# Shaping a minibinder against adenylate kinase

The target is adenylate kinase from Methylorubrum extorquens.

Target sequence: MRIILLGPPGAGKGTQSERIVERYRVPQLSTGDMLRAAVAAETPVGLEAKAIMESGGLVSDAIVVGIVADRIEEADAKNGFILDGFPRTVEQAKALDAMLAQKGIALDAVVEFVVDETALVGRIAKRAEETAARGQPVRKDDTPEVFKTRLDAYRKQTAPLSDYYAGTGLLRKIDGMKPIDVVTGDVTALLDGFRETASS

Starting binder: RAEFFGFFDPEFFELFEENFPEFLRRVRRAYRRLGIRDPEARRRLFRKMYAEFLLDIYAEYDRYERRD

Every structure and binding effect described here is computed, not measured.

## The opening loop and second helix

Which direction does binding move with the binder replacements F4->D, I36->L and A59->V? Upward, by prediction, and this mutant becomes the baseline. On the second helix, V59 rests against target G32 and R36, where alanine has no lasting contact. Loop residue 4 touches target L58 either way, and residue 36 stays off the interface. Valine may fill a gap, though its contribution is not isolated.

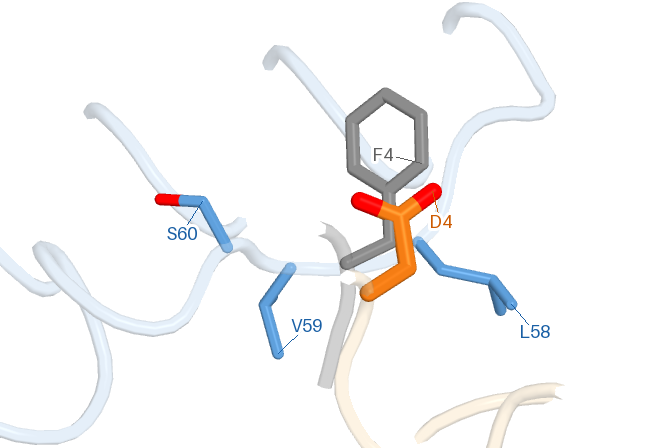
F4->D beside target L58, V59 and S60, with the old side chain gray, the new one orange and the target blue. Here and below, any dashes link polar atoms that lie close in one sampled model; the text goes by what most predictions agree on, which may be fewer bonds.

Would I regret ordering E3->N, D56->E and Y64->H? Probably: predicted binding gets far worse, so the baseline stays. In that baseline, binder D56 forms a salt bridge with target R36, binder Y64 hydrogen-bonds to target D141, and binder E3 lies near the like-charged target E91. The mutant cannot be placed reliably, leaving the cause open.

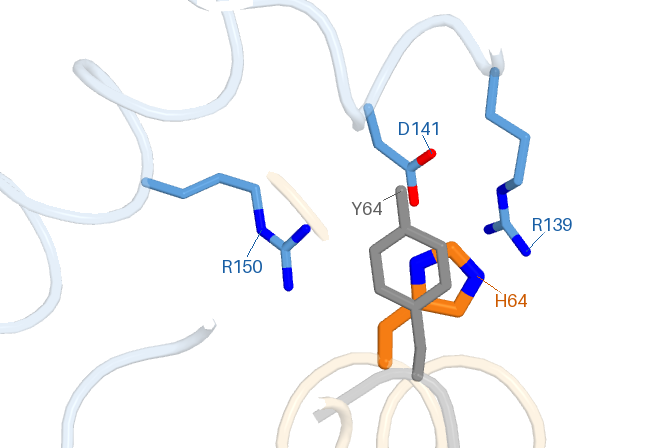
Y64->H with target R139, D141 and R150.

In short, what is the expected effect of Y50->R and E65->M? Greatly enhanced binding, and both carry forward. Binder Y50 only grazes target M53 and G56, whereas arginine hydrogen-bonds to the backbone of target E54 and lies against target S55 and G56. Farther along the helix, methionine replaces a loosely engaged glutamate, meeting target P9 and bonding through its backbone to target K13. Arginine suits backbone oxygens and methionine suits a nonpolar ring, so either could help.

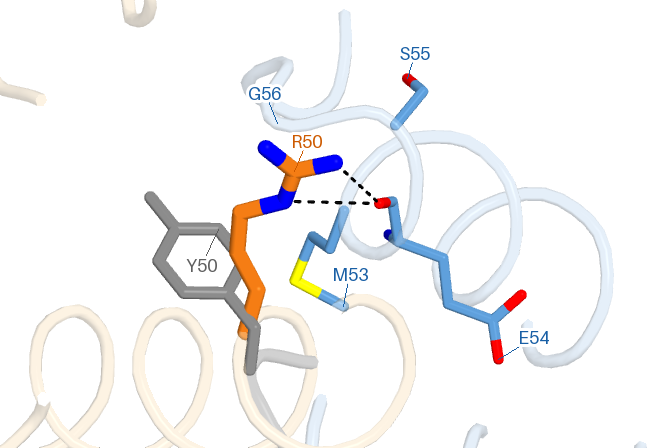
Y50->R with target M53, E54, S55 and G56.

Which way does binding go with A2->F and R43->E? Up, as modelled, giving a new baseline. In the opening loop, F2 reaches target L58, which alanine does not steadily touch, and binder F7 gains contact with target R88. Helix residue 43 has no regular partner before or after. Extra nonpolar contact is a plausible explanation.

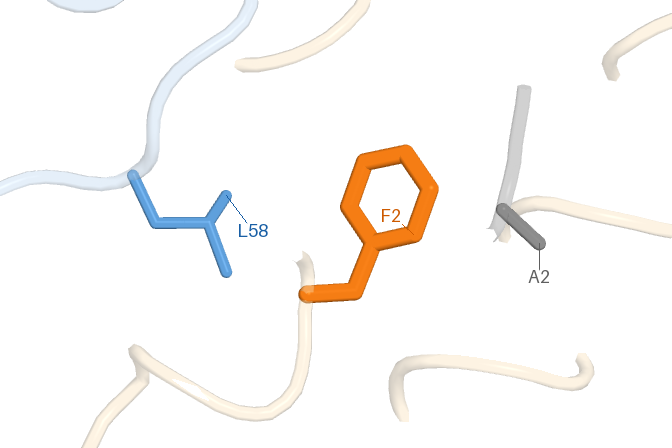
A2->F near target L58, with the old binder laid onto the new pose.

## The second helix and tail

Are R50->Q, Y61->Q and R66->H replacements I'd regret? Probably; computed binding weakens, and they are dropped. Binder Q50 keeps the bond to target E54 but lets go of target S55 and G56. Binder Y61 leans on and hydrogen-bonds to target R88, which glutamine hardly reaches. Binder H66 trades a hydrogen bond to target S30 for bonds to target Q28 and D84, apparently too little compensation.

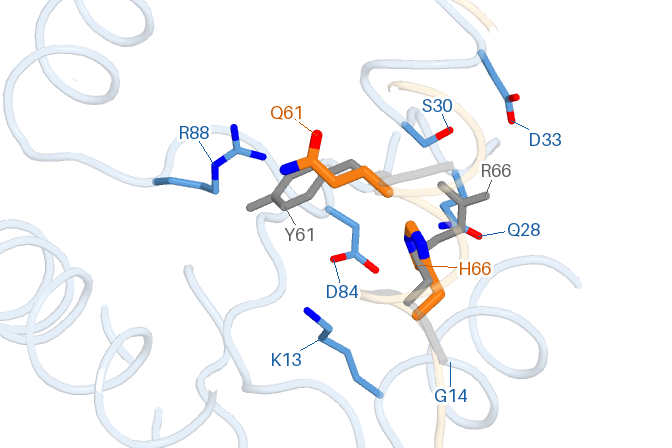
R66->H and Y61->Q with target Q28, S30, D84 and R88.

What should my report say about L55->Y and R67->N? They are expected to diminish binding sharply, and neither is kept. Baseline L55 nestles among target L35, R36, V39 and M53, while the tail's R67 forms a salt bridge with target D142. Tyrosine might crowd that largely nonpolar patch, and asparagine removes a charge, but there is no dependable mutant structure to check either idea.

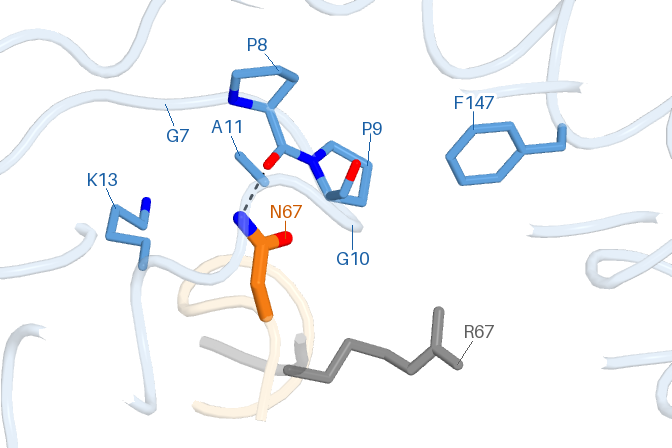
R67->N with target P9, G10, K13 and F147.

Where does binding move with K48->H, Y61->Q and R67->H? Downward, in the prediction, so the baseline holds. Binder residue 48 remains marginal. Binder H67 keeps a backbone bond to target G10 and exchanges the salt bridge for hydrogen bonds to target R127 and D142. Binder Q61 again only brushes target R88. Both mutants carrying it fare worse, which suggests, without proving, that the aromatic ring matters.

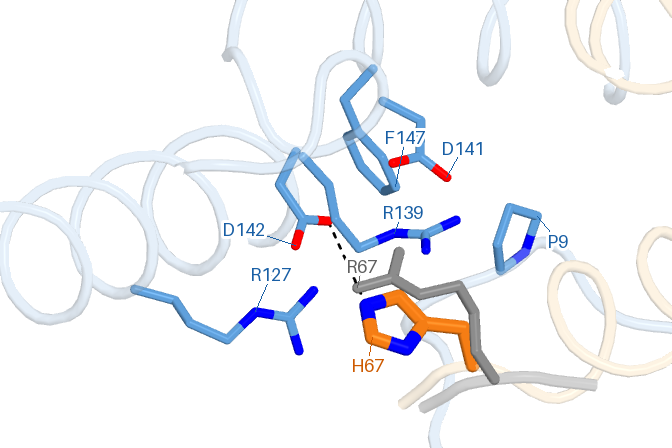
R67->H with target R127, R139, D141 and D142.

Would I be sorry to order F13->R, A51->G and L54->M? No, predicted binding improves slightly, and this becomes the baseline. Binder residue 13 stays out of steady contact, and G51 loosens alanine's hold on target M53 and E54. Binder M54 retains target M53 but loses target G56. Meanwhile, binder Y58 gains a hydrogen bond to target T31, so the helix may be settling differently.

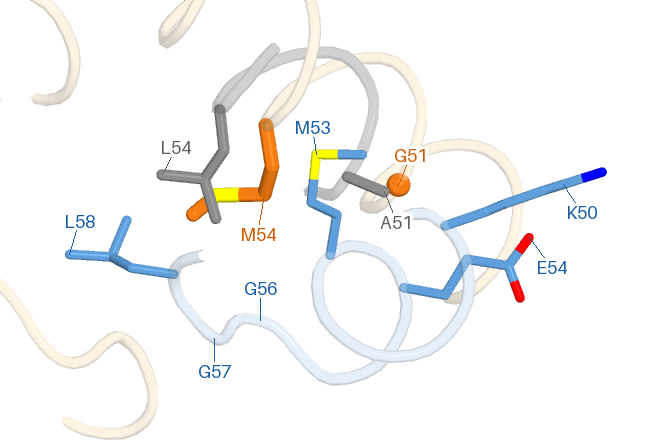
L54->M and A51->G with target M53, E54 and G56.

Briefly, what effect is expected from R26->E, D56->E and Y64->I? Essentially none, and the baseline is retained. Binder residue 26 has no stable partner, and E56 preserves the salt bridge to target R36. Binder I64 still touches target R150 but gives up tyrosine's contact with target D141. D56->E is tolerated here, making it a less likely cause of the earlier steep drop.

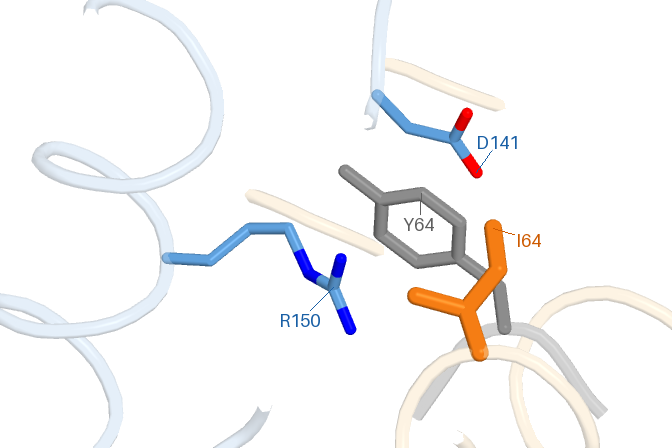
Y64->I with target D141 and R150.

Which direction do R50->H, Y58->Q and D62->H take binding? Far downward, by computation, and all are discarded. Baseline Y58 and D62 both hydrogen-bond to target T31, the tyrosine also covers target L35 and V59, and binder R50 holds the target's E54 backbone. No trustworthy arrangement emerges for the mutant. Disturbing these closely fitted groups together may be too much, but the blame cannot be divided.

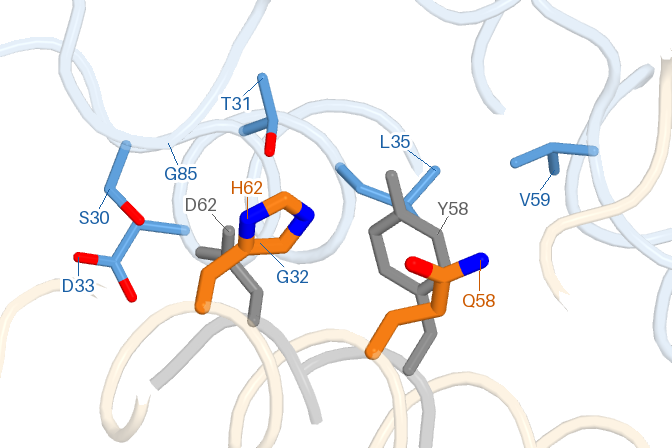
D62->H and Y58->Q with target S30, T31, G32 and L35.

## The opening loop and both helices

Binding-wise, would I regret R1->Q and F8->A? Not really; the prediction is about unchanged, and the baseline stays. Neither loop position holds the target steadily before or after. Elsewhere, binder D56 loses its salt bridge to target R36, hinting that this pairing is dispensable.

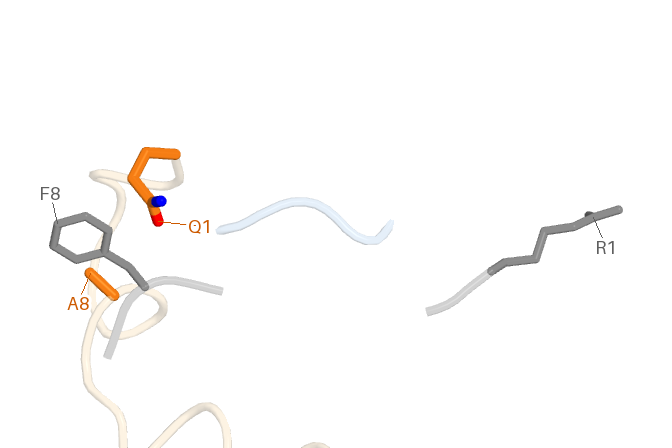
R1->Q and F8->A, with the old binder laid onto the new pose and no target residue close enough to draw.

What is the expected effect of E3->P and Y64->A? No appreciable change, so this mutant is set aside. Binder P3 skims target G56, where glutamate has no steady contact. Binder A64 loses most of tyrosine's contact with target D141 and R150. As with isoleucine, the ring seems unnecessary here, and the earlier drop involving histidine remains unexplained.

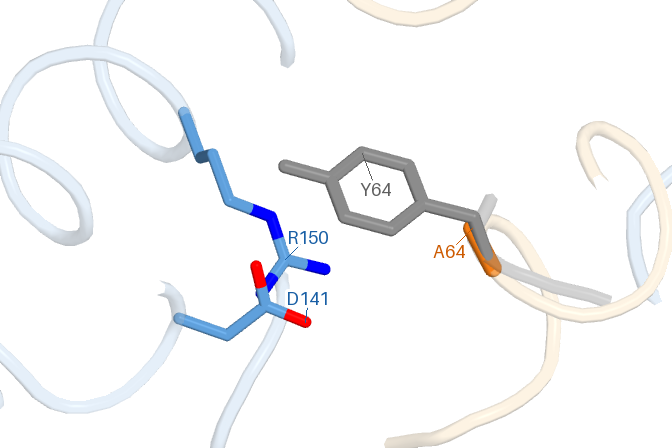
Y64->A with target D141 and R150.

Which way does binding move with E3->P, F7->N and R63->E? Upward, as predicted, and these join the baseline. Binder P3 now sits against target G56, and binder F8 meets target L58. Binder residue 7 stays unengaged, while E63 brings a negative charge near target D33, normally unfavorable. A better-seated loop may contribute, but E3->P also appears in the preceding neutral mutant and cannot take sole credit.

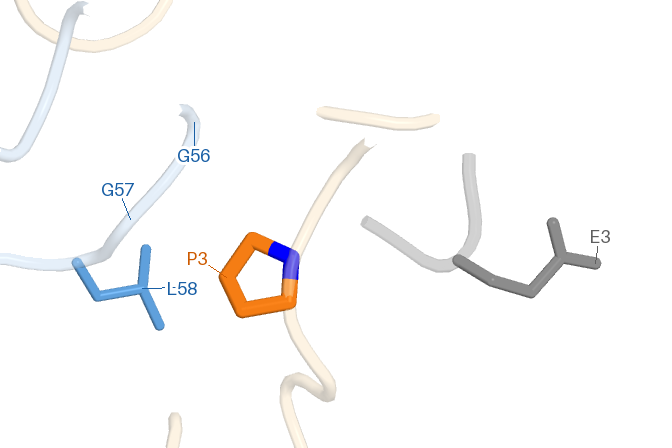
E3->P with target G56, G57 and L58, the old binder laid onto the new pose.

Is a mutant with F8->V, E11->F and F12->Y an order I'd regret? Not really; modelled binding stays level, and it is not adopted. Binder V8 loses target L58, which residue 12 touches with either ring. On the first helix, F11 meets target D141 and R150, where glutamate has no firm contact. Gains and losses may cancel.

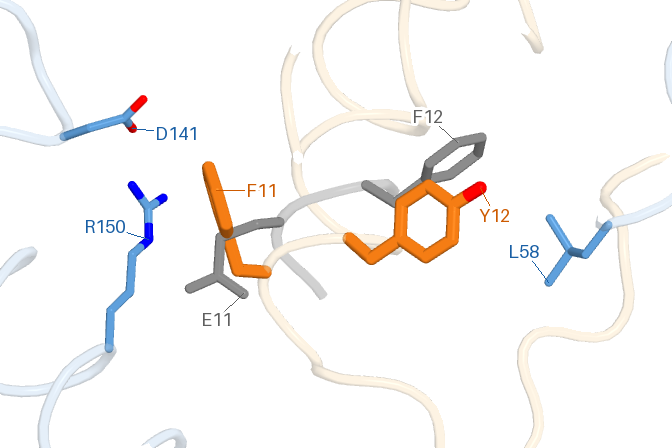
E11->F and F12->Y with target L58, D141 and R150.

## The whole interface

The best design is the baseline completed by E3->P, F7->N and R63->E, and it is predicted to bind far better than the start.

Final binder: RFPDFGNFDPEFRELFEENFPEFLRRVRRAYRRLGLRDPEARERLFRKMRGEFMLDIYVEYDEYMRRD

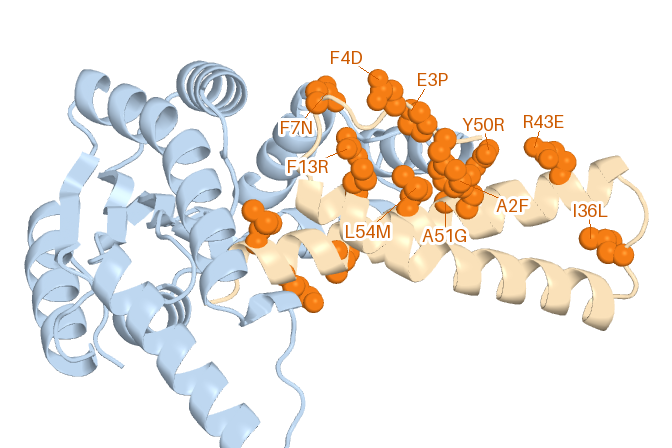
The final complex, with the target pale blue, the binder pale orange and side chains that differ from the start as orange spheres.

The predictions favor an interface carried by the binder's second helix. They support arginine at 50 for the target's E54 backbone, nonpolar side chains at 54 and 55 against target M53, and valine at 59 beside target G32. They also favor keeping binder Y58 and D62 for hydrogen bonds around target T31, Y61 against target R88, and methionine at 65. Aromatic binder residues 5, 8 and 12 cover target L58, while the tail's D68, never varied, bonds to the backbone of target G12 through G14.

Binder positions 8 and 64 appear more forgiving. The combinations to avoid are those that enlarge L55 or replace R50, Y58, Y61, D62 or R67, although each of these warnings comes from replacements made together.